Researcher: A tryptophan sits on a loop in this site on our target, a DinB family protein from Deinococcus. The binder is a 68-residue minibinder.

Target: MPDLTLPLETFRRNARVNAVLLAALTPDDFGLSDGRGGWTVGKHLTHMAGFRADWLSNISPAHVEPLFRLVEGQPVWRWEGHDPADLGEAFTLSDEAVLLAVHDALENNQPFADPWNEGTYQSNPAHFLMHTVVHDSHHRGQIMSLLRLGGHTREQMDELENHWAIWRE

Starting binder: DDDDDDEYEEIKFEKFLKIQAQMYEDILKKKANGDKEGVKNAILALLLIAMKYGERSVERVKEEYKNF

This is the structural model for those sequences.
Amino acid sequence: MPDLTLPLETFRRNARVNAVLLAALTPDDFGLSDGRGGWTVGKHLTHMAGFRADWLSNISPAHVEPLFRLVEGQPVWRWEGHDPADLGEAFTLSDEAVLLAVHDALENNQPFADPWNEGTYQSNPAHFLMHTVVHDSHHRGQIMSLLRLGGHTREQMDELENHWAIWRE
Amino acid sequence: DDDDDDEYEEIKFEKFLKIQAQMYEDILKKKANGDKEGVKNAILALLLIAMKYGERSVERVKEEYKNF
């Protein structure tokens, strides 16, 4: 059994950083962009949550089952909305789905197929945890830039960034 | 041109079939346990996944599970 202490702790700290970021945003922040056709803050966030489900649908699709809700009887992915509470739930449930899929692959010999990745995740399911963390960090950096561009003061940015102390705990 | 599009759609459909196969055991286990809500939720999730892989995949889910 490989030692997953560091990857799991890193992944859980990443989830806490996402939660802090999301809690600091107002609905108006979701629309902020570079004004030049780039992605909005909201698009980055929904892409981050959807990344988990997109990869899981190819790797271990049974774990995607909790990631939708019913809207008037129709299934809709939990990240396809601009309500911060719904998006927070999408992150929570999709992070749990990723952790469970990796756990089941390693502890219960469950499938962890990777038709796109030539077996990298199949041979090292924990790599998916790290890919998710790096992917999130890439998009969080862009989100922080958009908040600053959109009028958040340097002091507001500093206050938000103080929560990055999570990584040093 | 149309032949290239058909080949791409067939590749997408074959990838979906692999996804469906991975979920098959989970759906059957839930059905055997009498977990009707779990079966419904698994099929709905599979339907949402199928939308990414094209209309043929969507229609397959609707037909194969319409009596579940």

Modeller: That is the target's W116. The site also includes a helical stretch spanning D54 to E65 and strands bearing F68, P75 and W77. Every structure and binding effect I describe is computed, not measured. Mutations are in the binder, and each variant is compared with the parent, the best design so far.

Researcher: Explain what L48P does to binding.

Modeller: It is predicted to impair binding severely. L48, on binder helix 2, rests against the target's F68, P75, V76 and W77. With proline, no reliable bound arrangement emerges, probably because it removes hydrophobic bulk and disrupts the helix.

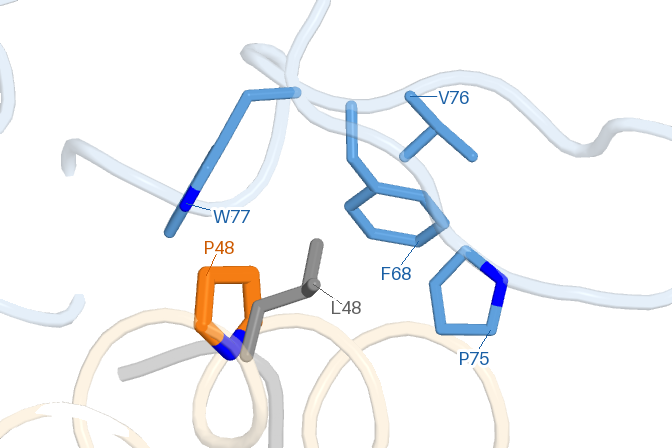
L48P overlaid on the parent's pose, with the old side chain gray, the new one orange and target F68, P75, V76 and W77 blue. The close-ups each come from a single predicted structure, whose polar contacts are dashed; the discussion ignores those that don't recur across predictions.

Researcher: Does the K15Y variant lose affinity?

Modeller: No, predicted affinity is preserved. On helix 1, K15 lies against target W116, and tyrosine reaches P115 too. That added contact brings no clear benefit, so the parent stays.

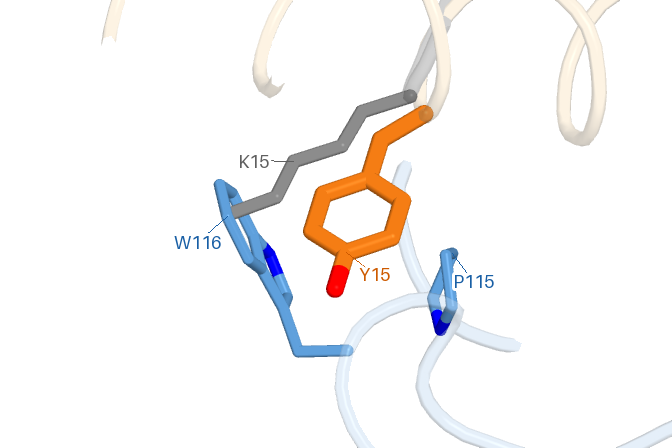
K15Y beside target P115 and W116.

Researcher: Does binding get worse or better with Y53I?

Modeller: Much worse, the prediction says. Y53 on helix 2 hydrogen-bonds to target N58. Isoleucine's side chain cannot, which may be why the variant has no convincing placement on the target.

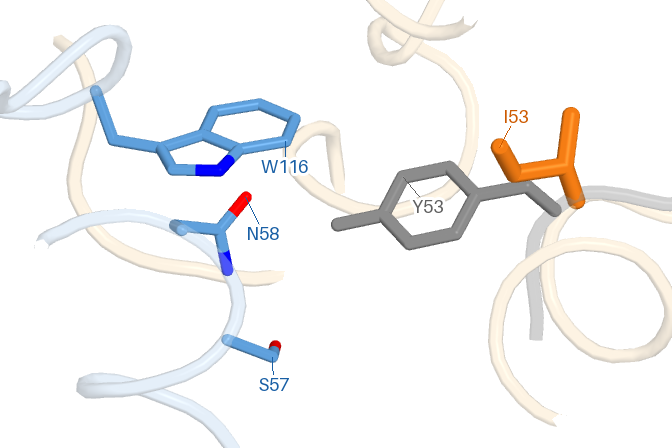
Y53I overlaid on the parent's pose, with target S57, N58 and W116.

Researcher: I'm deciding whether to order A45M. Does it bind better or worse than the parent?

Modeller: Neither, its modelled binding is about the same, so alanine stays. A45 on helix 2 touches target E65 and F68. Methionine adds P61 and V64, and binder Q22 gains a hydrogen bond to target N58's backbone. Lost contacts at binder D26, N41 and I49 may offset those gains.

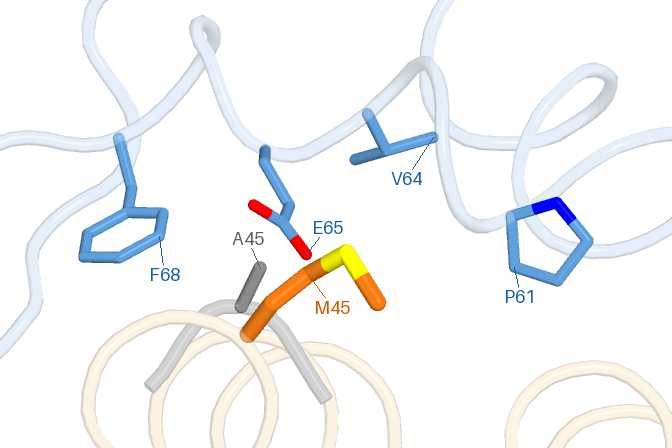
A45M among target P61, V64, E65 and F68.

Researcher: If we make L44E, do we lose affinity?

Modeller: Yes, predicted affinity falls. L44 on helix 2 covers target F68 and P75, whereas glutamate leaves the binder's position uncertain. A carboxylate probably suits that nonpolar patch poorly.

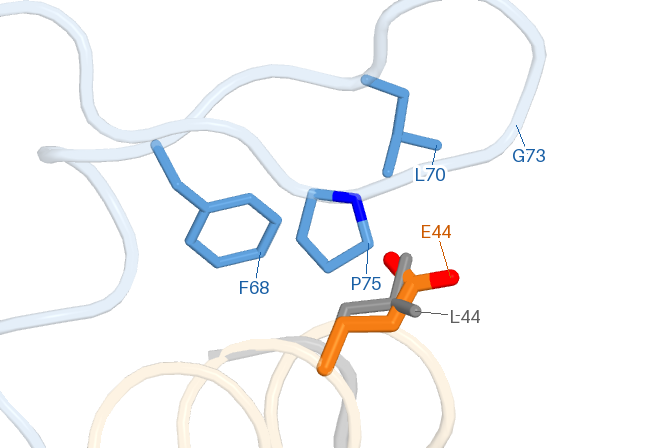
L44E near target F68, L70, G73 and P75.

Researcher: Explain what K40E does to binding.

Modeller: It leaves predicted binding unchanged and is not kept. Neither residue at this helix 2 position consistently touches the target. Binder M23 and D26 lose contact with target A62, at no apparent cost.

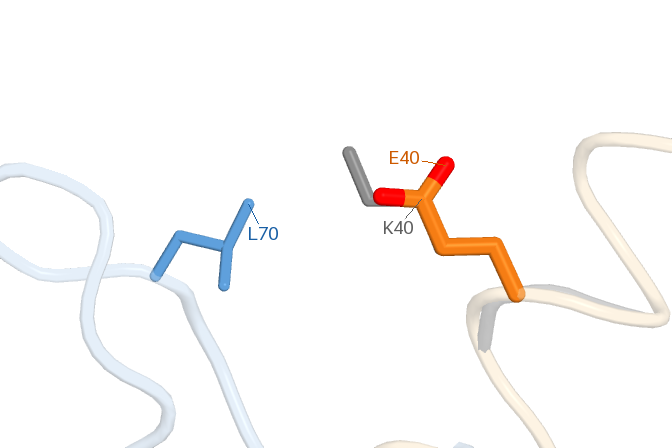
K40E with target L70.

Researcher: Does the A42L variant lose affinity?

Modeller: No, it gains predicted affinity and becomes the parent. A42 on helix 2 only grazes target E65, while leucine settles against A62 and E65. Binder N41 also gains a hydrogen bond to E65. Together these seem to outweigh losing binder K30's salt bridge to that glutamate.

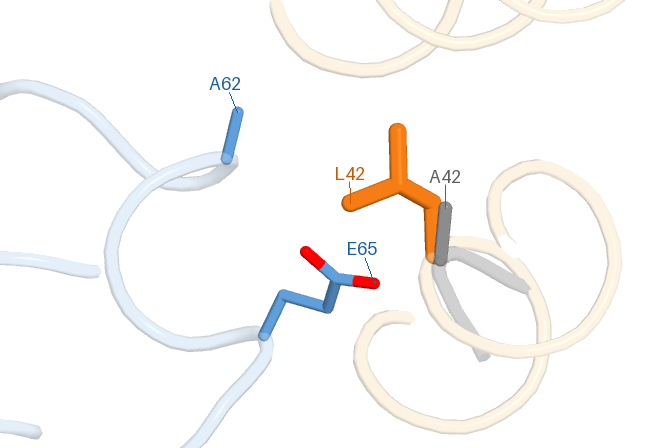
A42L beside target A62 and E65.

Researcher: Can you tell me whether binding gets worse or better with N41R?

Modeller: Better, by the prediction, so the parent now carries N41R+A42L. Asparagine on helix 2 hydrogen-bonds to target E65. Arginine forms a salt bridge with it, leans on F68 and hydrogen-bonds to the backbone of both. Its reach and charge probably compensate for sitting near the target's positive R78.

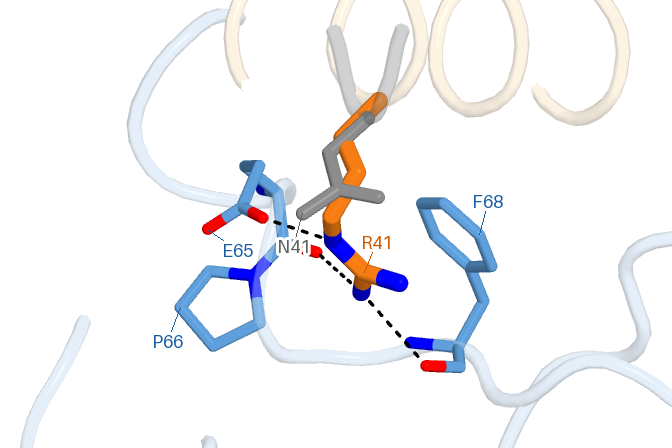
N41R with target E65, P66 and F68.

Researcher: Is I11E worth ordering over the parent?

Modeller: No, expected binding is about the same. Neither isoleucine nor glutamate holds a lasting target contact here, and I11 stays.

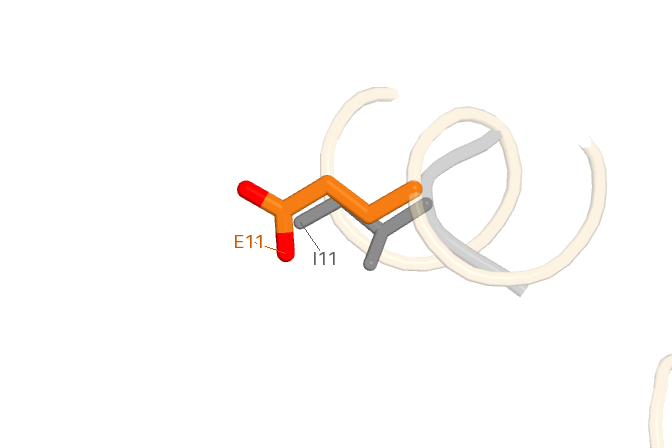
I11E, with no target residue close enough to draw.

Researcher: If we make A45I, do we lose affinity?

Modeller: Yes, computed affinity falls sharply. Alanine now touches only target F68. Isoleucine adds V64 and E65, but binder R41 loses its hydrogen bond to F68's backbone, and binder L42 leaves target A62. Flexible methionine was tolerated in an earlier parent, so branching near the backbone may be the trouble.

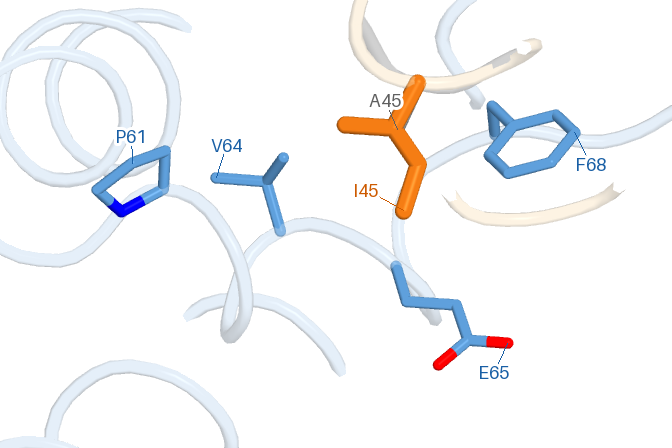
A45I among target P61, V64, E65 and F68.

Researcher: Explain what K15V does to binding.

Modeller: It enhances predicted binding and joins the parent. Lysine touches target W116, while valine touches both P115 and W116. Binder Y8, I11 and K12 also gather against W116, though I19, L48 and I49 give up some packing. Tyrosine reached the same pair without benefit, so valine's compactness may help by letting its neighbours approach.

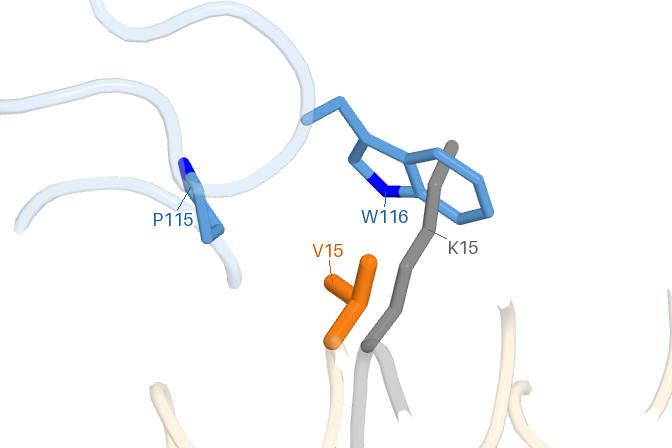
K15V beside target P115 and W116.

Researcher: Does the L42V variant lose affinity?

Modeller: Yes, a large loss is predicted. Leucine spans target A62 and E65, but valine, probably too short, keeps neither contact. Binder M23 also parts from A62, and a new hydrogen bond from binder K52 to target D54's backbone does not compensate.

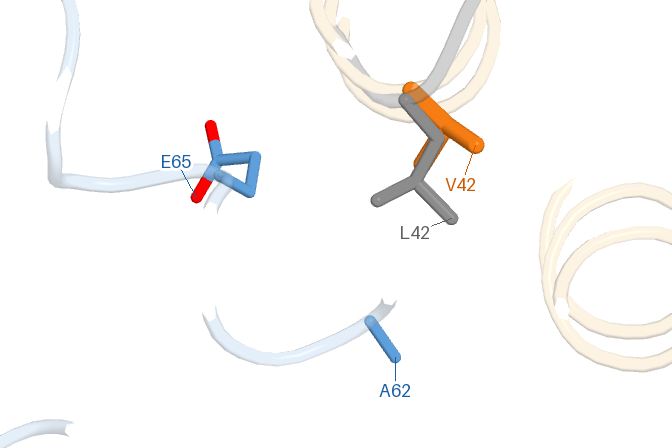
L42V with target A62 and E65.

Researcher: Does binding get worse or better with L48Y?

Modeller: Far worse, as modelled. Leucine meets target F68, P75 and W77. Tyrosine loses F68, while binder L44 and I49 lose target P75 and W77 respectively. The larger, flat ring seems to unsettle this hydrophobic cluster.

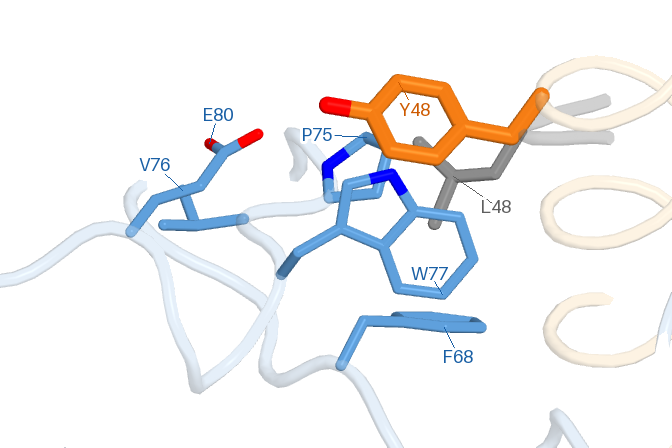
L48Y among target F68, P75, V76, W77 and E80.

Researcher: I'm considering ordering A45W. Does it bind better or worse than the parent?

Modeller: Worse; predicted binding drops steeply. Alanine fits against target F68, but with tryptophan there is no dependable complex. Its rigid rings are probably too bulky for the space.

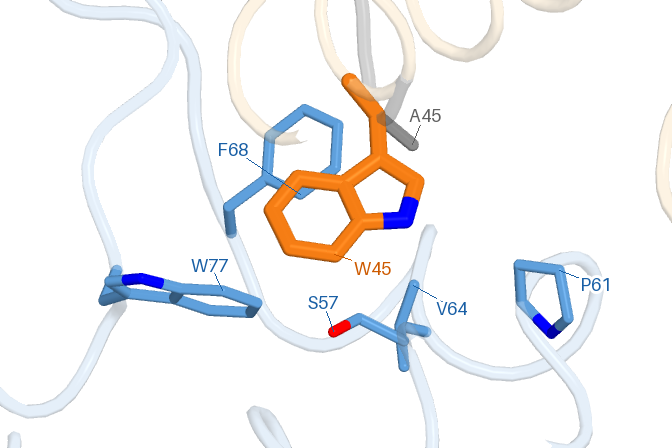
A45W with target S57, P61, V64, F68 and W77.

Researcher: If we make I19H, do we lose affinity?

Modeller: Yes, expected affinity falls greatly. I19 on helix 1 nestles against target N58, P61 and P115. Histidine hydrogen-bonds to target S57's backbone but loses P61. Binder Y8 and K12 also leave W116, and binder K18 leaves P115. The polar bond seems a poor exchange for that packing.

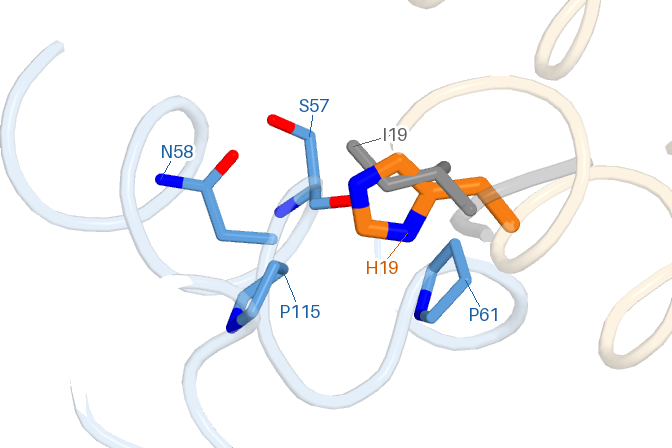
I19H among target S57, N58, P61 and P115.

Researcher: Explain what I49S does to binding.

Modeller: It strongly impairs modelled binding. I49 on helix 2 presses against target S57 and W77, whereas serine merely brushes S57. The small polar side chain probably leaves a gap beside the tryptophan.

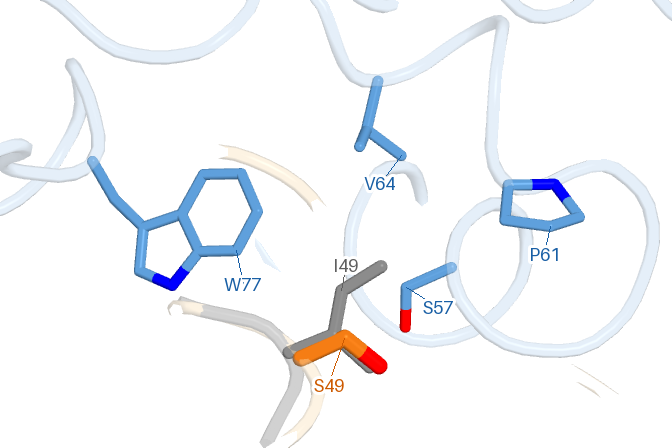
I49S with target S57, P61, V64 and W77.

Researcher: Does the M23Y variant lose affinity?

Modeller: Yes, much of its predicted affinity is lost. M23 on helix 1 lies across target P61 and A62, and tyrosine keeps only P61. Binder D26 and L42 also lose target A62 and E65 respectively. A stiff ring may not follow this surface as methionine does.

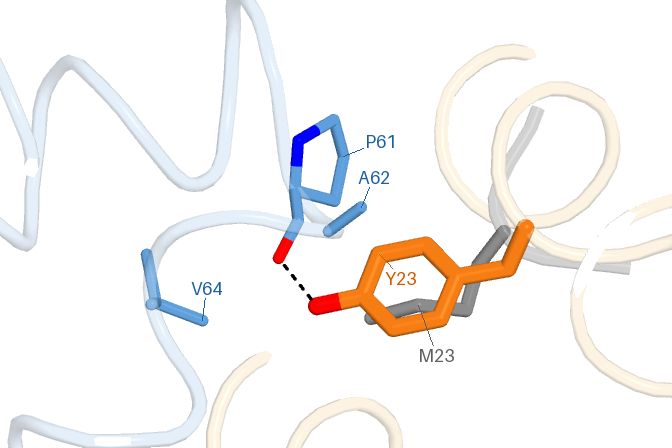
M23Y beside target P61, A62 and V64.

Researcher: Can you tell me whether binding gets worse or better with L42A?

Modeller: Worse, according to the prediction. Returning to alanine trades leucine's packing against target A62 and E65 for a glancing touch on E65, again suggesting that reach matters. The contacts don't clearly explain why valine fares worse still.

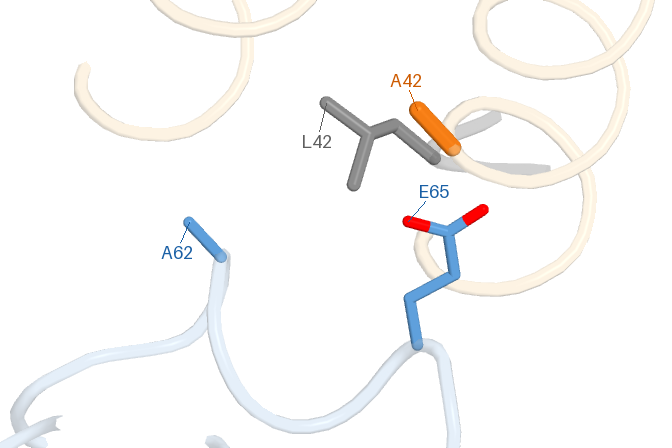
L42A with target A62 and E65.

Researcher: Before I order M23E, does it bind better or worse than the parent?

Modeller: Far worse; computed binding drops. Glutamate keeps methionine's contact with target P61 and hydrogen-bonds to S60, but loses A62. Binder D26 loses A62 too, and binder Q22 leaves target P111. Partly burying a charge may add to the cost.

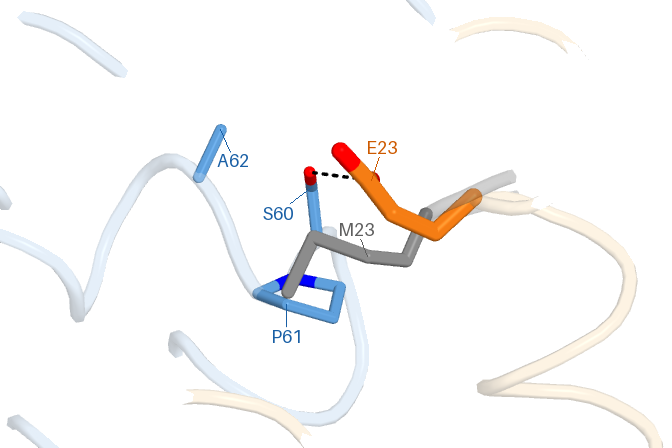
M23E beside target S60, P61 and A62.

Researcher: Which design is best overall?

Modeller: K15V+N41R+A42L, which is predicted to bind far better than the starting binder and has a confidently modelled interface.

Final binder: DDDDDDEYEEIKFEVFLKIQAQMYEDILKKKANGDKEGVKRLILALLLIAMKYGERSVERVKEEYKNF

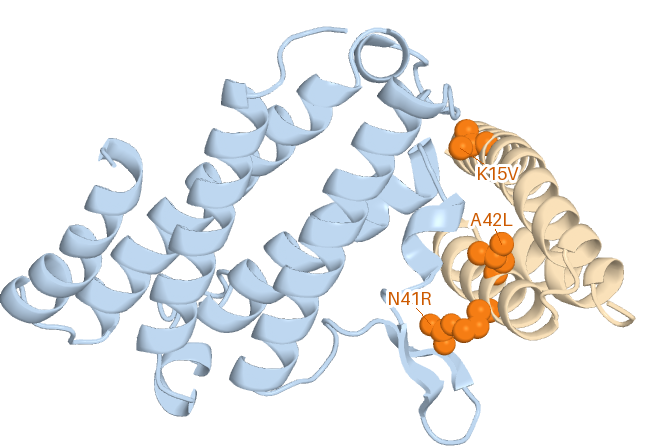
The final complex, with the target pale blue, the binder pale orange and the K15V+N41R+A42L side chains as orange spheres.

Researcher: What does this target want from a binder?

Modeller: The predictions favor closely fitted nonpolar side chains, supported by polar anchors. On binder helix 1, that means compact V15 against the target's P115 and W116 loop, aliphatic I19 against P61 and P115, and flexible M23 across P61 and A62.

On helix 2, they favor leucine at 42 to reach target A62 and E65, and aliphatic L44, L48 and I49 over the target's F68, P75 and W77 patch. Alanine suffices at 45. The favored anchors are binder R41, pairing with target E65 and nearby backbone, and binder Y53, hydrogen-bonding to target N58 and W116. Binder K52 forms a salt bridge with target D54, though no variant tests its worth.

The predictions argue against proline or tyrosine at 48, isoleucine or tryptophan at 45, and tyrosine at 23. They also disfavor shortening 42, replacing Y53 with isoleucine, and putting polar or charged residues at 19, 23, 44 or 49, even where that adds a hydrogen bond.